Q: The target is the B-block binding subunit of TFIIIC domain-containing protein from Sulfolobaceae, possibly just one domain of it.

Target sequence: MDETIEEFLSTPLKLLLIIAKYGDNGIAQYDLIYNTRMSSGTVLKHTKLLADKGLIQIIETKTEVGSKKKIFKITEKGKRVVEEINKLLNDINVVEVT

Starting minibinder: PLNFTEDELMDAAAEYFEANGLDEELMYQVNYAMPRFLDQYENPDVTRDELIDALVEGLSPKIPMSKDELRALFTFIFDRLN

In silico complex, binder last:
């Protein structure tokens, strides 16, 4: 996918595409923040929105020392939305010969 | 075991970096390395001070901050939690 074409997407949809790349394993919050260079507050805001719409699942687990961590996993609904986004981006990016 | 969230840690670190005028890229490095270290650390009975010591030693080879600077950072972070 052409990286500049993703500029047509809002921030939460860009995050959805990134989370989708990690499939059923999901992505840890610290990986998502680091890879995007978004603030933790921005990531929190948009991942809550995505979860509220049923596009991702937020999984909270504990480490051995007792720290609570978050993992974001795409849902089946999220996968269907990503497919439609990719179709849209493909249509935008395709040059039609007349 | 201790009881805190990664969100609390990362927010406290960001506050420390902003308050002390430290480099933002360095903050992102800390907020990546710190939770990864905690994810792998296997001592459920660790005390706060023992965990701070472990973080200083574990992150000093990975982060361009001195051990004294890292200790100040982690002391600030864990003071904010309780």
């Amino acid at each position: 996918m052409d990286e500049t074409i993703e500029e047509f997407l809002s921030t939460p949809l860009k995050l959805l595409l990134i989370i989708a790349k990690y499939g059923d394993n999901g992505i840890a919050q610290y990986d998502l923040i680091y890879n995007t260079r978004m603030s933790s507050g921005t990531v929190l805001k948009h991942t809550k929105l995505l979860a509220d719409k049923g596009l991702i699942q937020i999984i909270e687990t504990k480490t051995e020392v007792g720290s609570k961590k978050k993992i974001f996993k795409i849902t089946e609904k999220g996968k269907r939305v990503v497919e439609e986004i990719n179709k849209l981006l493909n249509d935008i990016n395709v040059v039609e010969v007349t | 075991p201790l009881n805190f969230t990664e969100d609390e840690l990362m927010d406290a670190a960001a506050e420390y970096f902003e308050a002390n005028g430290l480099d933002e890229e360095l903050m992102y490095q800390v907020n990546y390395a710190m939770p990864r270290f905690l994810d792998q650390y296997e001592n459920p009975d660790v005390t706060r001070d023992e965990l701070i010591d472990a973080l200083v030693e574990g992150l000093s080879p990975k982060i361009p901050m001195s051990k004294d600077e890292l200790r100040a950072l982690f002391t600030f972070i864990f003071d904010r939690l309780n």

A: All structures here are computer models, and every outcome is predicted from them rather than measured.

Q: The first design combines R36Y and P44M. Binder R36, in helix 2, rests against target Y30, while loop residue P44 grazes target E64. What happens?

A: It scores far below the start, which remains the incumbent. The variant cannot be placed reliably on the target, so its contacts are unknown and neither change can be singled out.

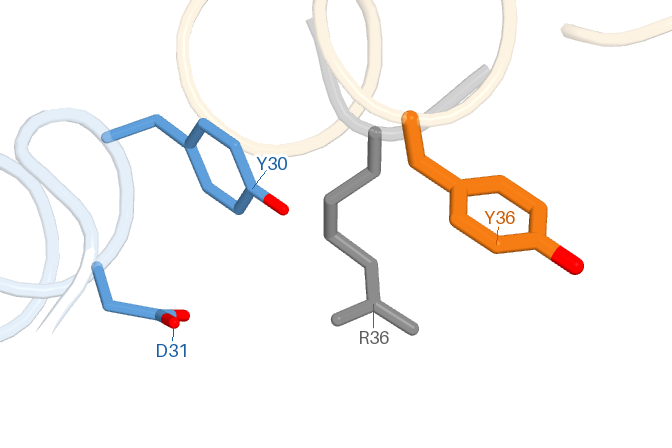
R36Y is overlaid on the earlier pose near target Y30 and D31, with the old side chain gray, the new one orange and target residues blue. Only one of the repeated predictions is pictured each time, with dashes for its possible hydrogen bonds; the text counts only contacts that most of the models share.

Q: What about E6D in helix 1? Binder E6 lies against target Y30 and K69 and shares a backbone hydrogen bond with K68.

A: The modelled interface improves, and this becomes the incumbent. D6 leaves Y30 but keeps the K68 bond, and adds a hydrogen bond to target S67 and a salt bridge with K69. The shorter side chain probably holds its carboxylate closer to this lysine-rich strand.

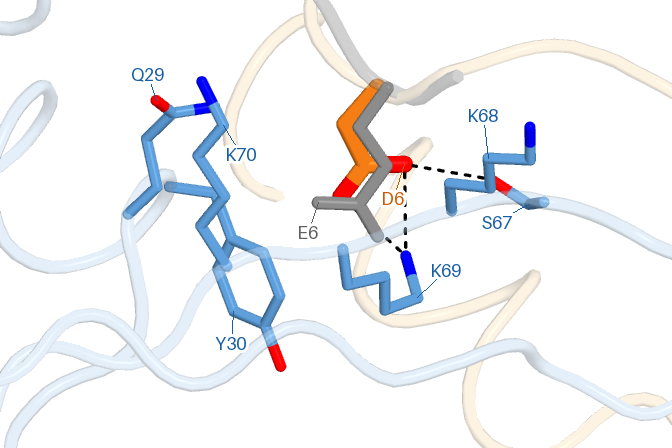
E6D is shown with target Y30 and S67 through K70.

Q: F4Q alters the N-terminal loop, where binder F4 leans on target S67 and makes backbone hydrogen bonds with G66 and K68. How does it fare?

A: It scores below the incumbent and is dropped. Q4 keeps only the K68 bond, and binder D6 loses its bond to S67. Flexible, polar glutamine may steady the loop less well than an aromatic ring.

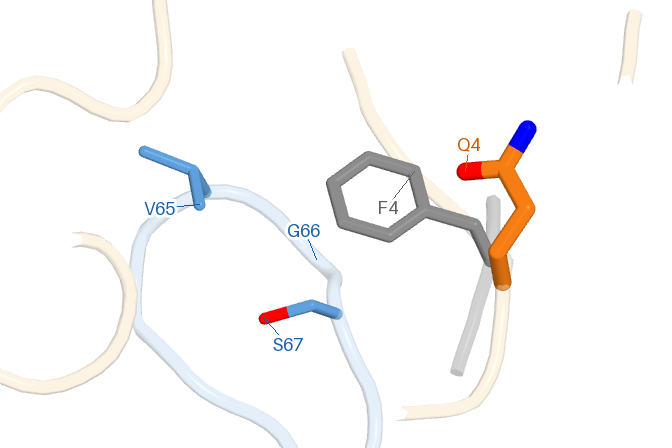
F4Q is shown beside target V65, G66 and S67.

Q: Y28F and Y32N come together in helix 2. Binder Y28 contacts target I33, Y34, R37 and M38, hydrogen-bonding to the R37 backbone. Binder Y32 touches target Y30, D31 and Y34, hydrogen-bonding to D31.

A: The pair is predicted to be advantageous, and both are carried forward. F28 gives up the hydrogen bond but keeps the packing. N32 retains the D31 bond and Y34 contact and adds a bond to the Y30 backbone. Binder R36 gains a salt bridge with target D31, though binder D6 loses its S67 bond. A compact amide may let the helix settle closer, but the credit cannot be divided.

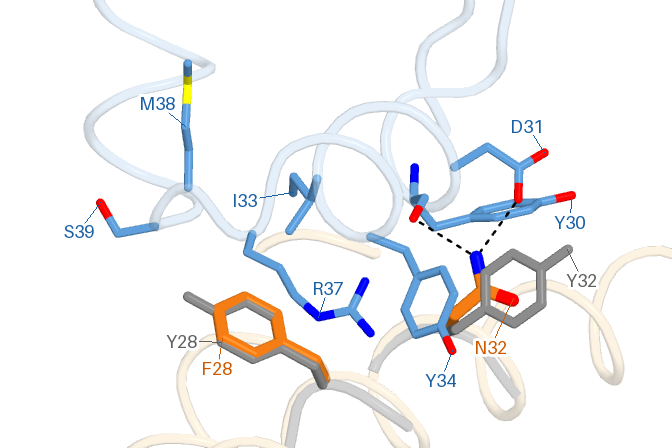
Y28F and Y32N are shown with target Y30, D31, I33, Y34, R37 and M38.

Q: Binder R36 now lies on target Y30 and pairs with D31. What does R36K do?

A: It scores about level with the incumbent, which stays. Lysine keeps both interactions, suggesting that either long, positive side chain can serve.

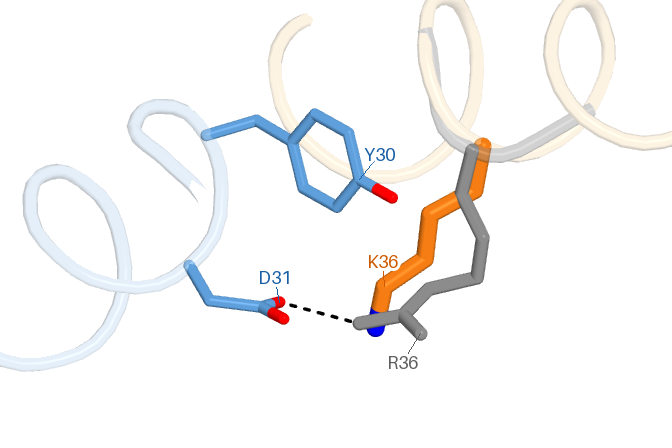
R36K is shown with target Y30 and D31.

Q: And T5Q? Binder T5 sits just before helix 1, touching target K68.

A: The modelled interface deteriorates, so T5 stays. Q5 still touches K68, and the contacts offer no clear explanation. Threonine often caps the start of a helix, a role glutamine might fill poorly.

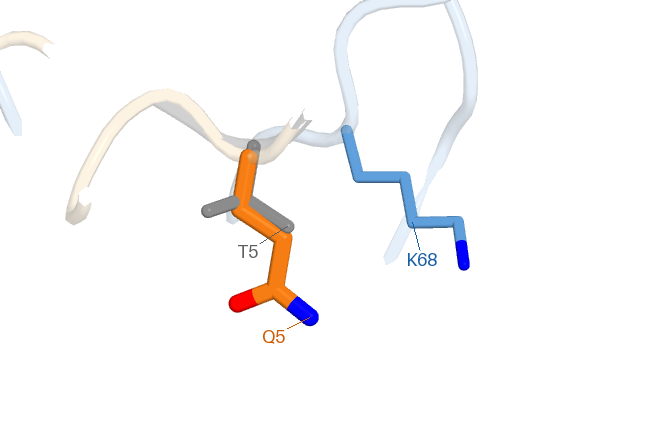
T5Q is shown next to target K68.

Q: Another design pairs L2I with P35L. Binder L2, in the N-terminal loop, makes a backbone hydrogen bond with target V65, and P35, in helix 2, rests on target Y30.

A: This scores above the incumbent and replaces it. I2 keeps the bond and nestles against target V65, G66 and S67, while binder F4 lets go of the latter two. Binder N3 gains a hydrogen bond to target K68, and L35 stays on Y30. Branched isoleucine may suit an extended backbone, and removing proline may stabilize the helix; either could account for the gain.

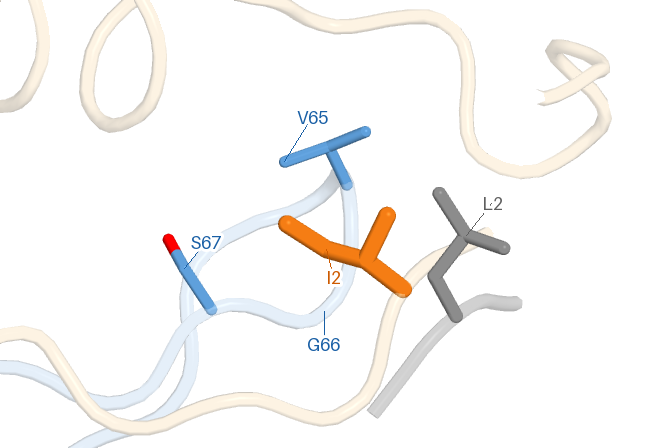
L2I is shown along target V65, G66 and S67.

Q: What if T5Q is combined with L9W? Binder T5 contacts target K68, and L9, in helix 1, only brushes target S67.

A: The combination is predicted to be severely damaging and is discarded. Both positions keep much the same contacts, but binder I2 slips off target G66 and S67. T5Q was already unfavorable alone, and bulky tryptophan may further displace the loop.

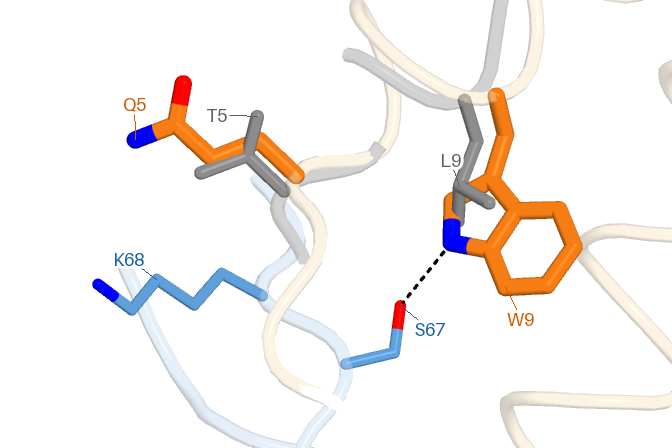
T5Q and L9W are shown near target S67 and K68.

Q: How does R36K fare on the present incumbent, where binder R36 still meets target Y30 and D31?

A: It is predicted to be tolerated, with no real gain, so arginine remains. K36 preserves the packing and salt bridge, again suggesting that length and charge are what count.

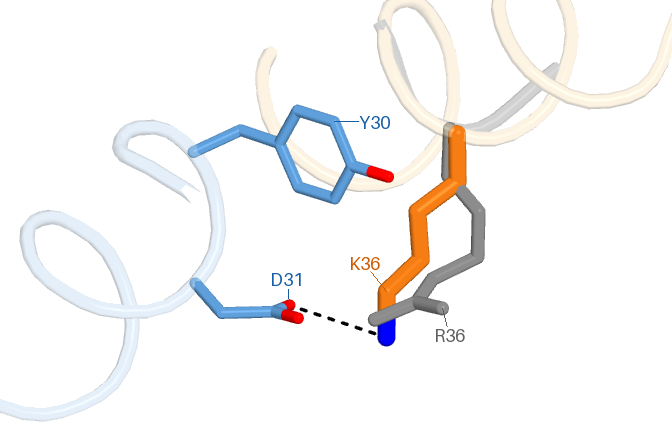
R36K is shown beside target Y30 and D31.

Q: F28Y and D39E both alter helix 2. Binder F28 sits against target I33, R37 and M38. Binder D39 touches target Y30, T63 and K69, hydrogen-bonding to Y30 and forming a salt bridge with K69.

A: The modelled interface deteriorates sharply, and neither is kept. Y28 bonds to the R37 backbone but loses M38. E39 retains its polar interactions but no longer fits snugly against Y30 and T63. Hydrogen bonds apparently do not make up for looser packing, though either change could be responsible.

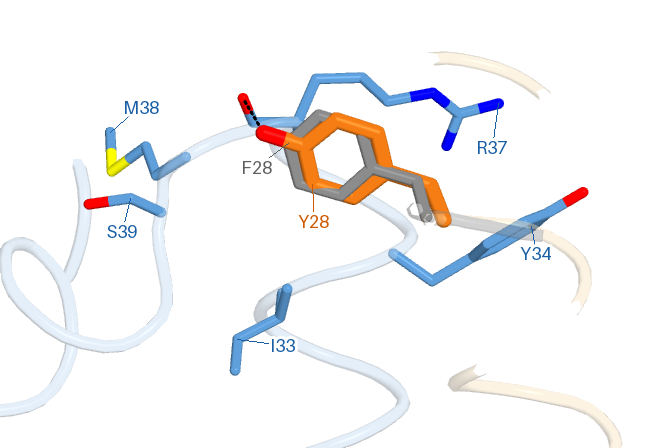
F28Y is shown with target I33, Y34, R37 and M38.

Q: What about M10L with R36G? Binder M10, in helix 1, contacts target I33 and S40, while binder R36 engages target Y30 and D31.

A: That design falls far below the incumbent. L10 keeps the same partners, but G36 loses the salt bridge and scarcely reaches Y30. Glycine also tends to destabilize helices, making it the likelier culprit, although it is not tested alone.

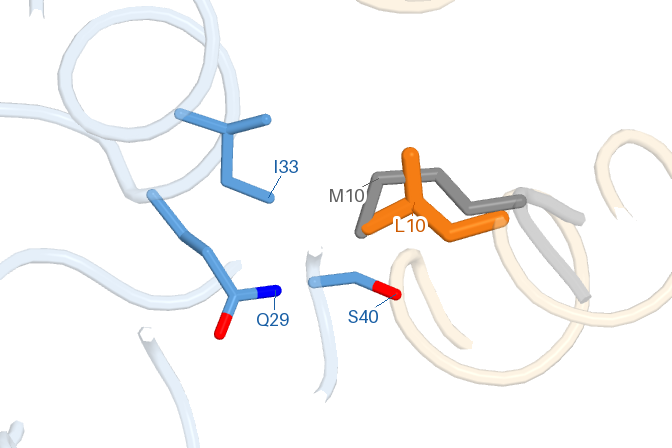
M10L is shown with target Q29, I33 and S40.

Q: Next are F28E and N43M. Binder F28 covers target I33, R37 and M38, and loop residue N43 has only slight contact with target V65.

A: Together they are predicted to be highly damaging, so the incumbent stands. E28 finds no stable partner, binder E25 loses its salt bridge with target R37, and M43 remains peripheral. Even with arginine nearby, a carboxylate seems a poor substitute for a ring on this largely nonpolar patch.

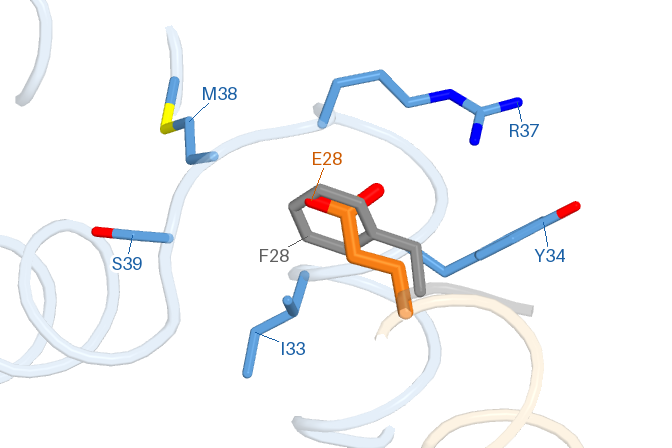
F28E is shown near target I33, Y34, R37 and M38.

Q: E42K reverses a charge in a binder loop, where E42 just skims target E64. What is the result?

A: The prediction is essentially unchanged, and E42 stays. K42 lies against E64 without forming a salt bridge. This edge is probably too exposed for charge to matter much.

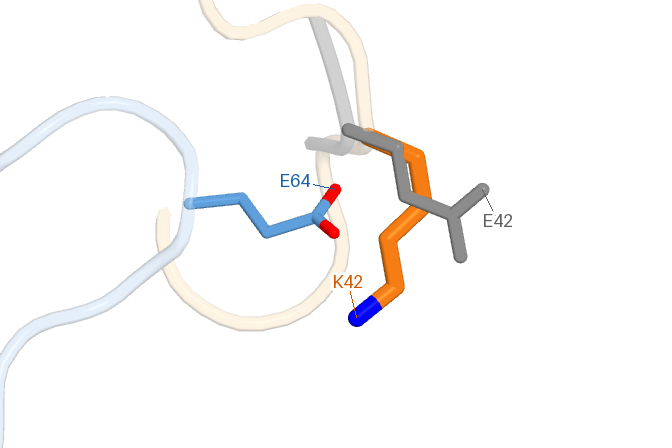
E42K is shown beside target E64.

Q: Q29W and N32Y both sit in helix 2. Binder Q29 hardly reaches target Y34, while binder N32 touches Y34 and hydrogen-bonds to target D31 and the Y30 backbone.

A: The design scores far below the incumbent and is set aside. W29 contacts target Y34 and R37, and Y32 contacts Y30 and Y34, but the hydrogen bonds at 32 vanish. Binder R36 also loses its D31 salt bridge, and binder F28 loses target M38. The added bulk, from either or both, may prop the helix away.

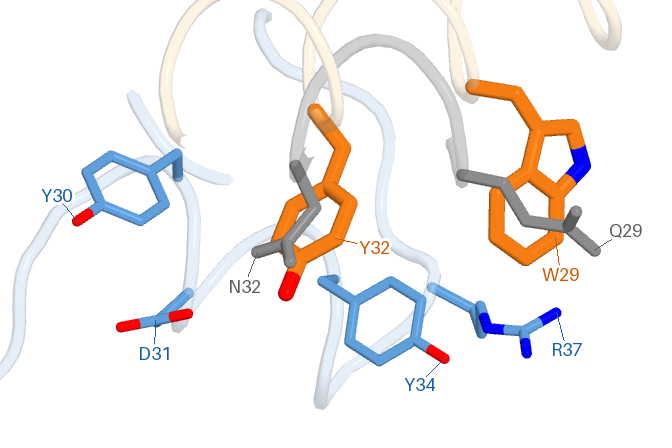
N32Y and Q29W are shown with target Y30, D31, Y34 and R37.

Q: What does F28M do alone, replacing the binder ring that spans target I33, R37 and M38?

A: It is predicted to be damaging, so F28 stays. M28 reaches only R37. Hydrophobicity alone seems insufficient, and the patch probably needs a broad, flat side chain.

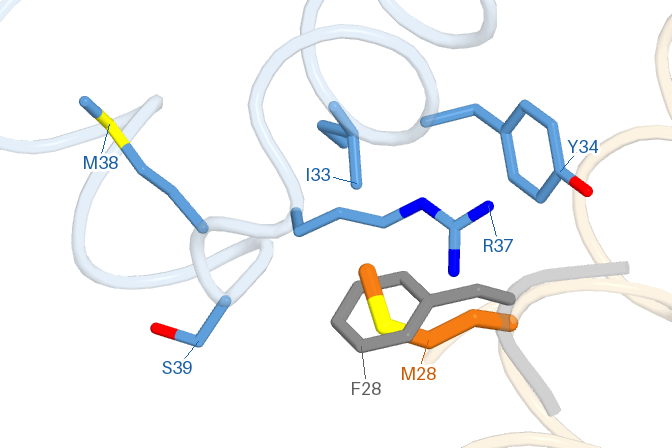
F28M is shown with target I33, Y34, R37 and M38.

Q: D6E and M10F alter helix 1. Binder D6 touches target K69 and shares a backbone bond with K68, while binder M10 meets target I33 and S40.

A: The modelled interface deteriorates, and both are dropped. E6 adds hydrogen bonds to target Q29 and the K70 backbone, and F10 also reaches that Q29. However, binder I2 loses target S67, N3 loses K68 and D39 loses T63. The larger residues may shift the binder, consistent with the earlier preference for aspartate at 6, though their effects are not separated here.

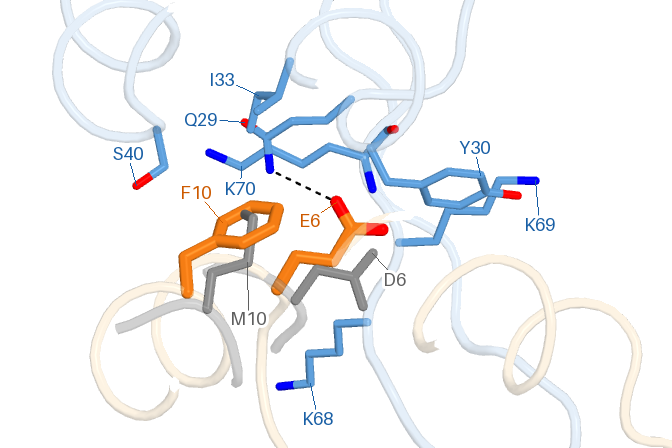
D6E and M10F are shown with target Q29, I33, S40 and K68 through K70.

Q: Which design is best overall?

A: The one carrying L2I, E6D, Y28F, Y32N and P35L. It scores far above the start, and its interface is predicted with confidence.

Final sequence: PINFTDDELMDAAAEYFEANGLDEELMFQVNNAMLRFLDQYENPDVTRDELIDALVEGLSPKIPMSKDELRALFTFIFDRLN

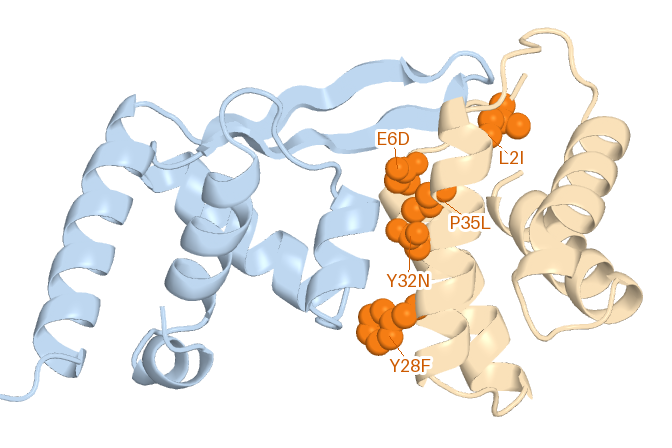
The whole final complex shows the target in pale blue and the binder in pale orange, with side chains that differ from the start as orange spheres.

Q: What does this target want from a binder?

A: The predictions favor an N-terminal stretch that follows target V65 through K68 with backbone hydrogen bonds, using isoleucine at 2, phenylalanine at 4 and threonine at 5. Short acids at binder 6, 7 and 39 face target K69 and K70, while binder M10 covers target I33.

In helix 2, they favor an aromatic ring at 28, with phenylalanine in the best design, over target I33, R37 and M38, and binder E25 paired with R37. Around target Y30 and D31, the favored set is a small hydrogen-bonding residue at 32, leucine at 35 and arginine or lysine at 36. Binder position 42 appears permissive.

The predictions argue against glutamine at 4 or 5 and against removing the ring at 28. From combined changes only, they also caution against losing the positive charge at 36, lengthening the acid at 39, or adding bulk at 9, 10, 29 or 32.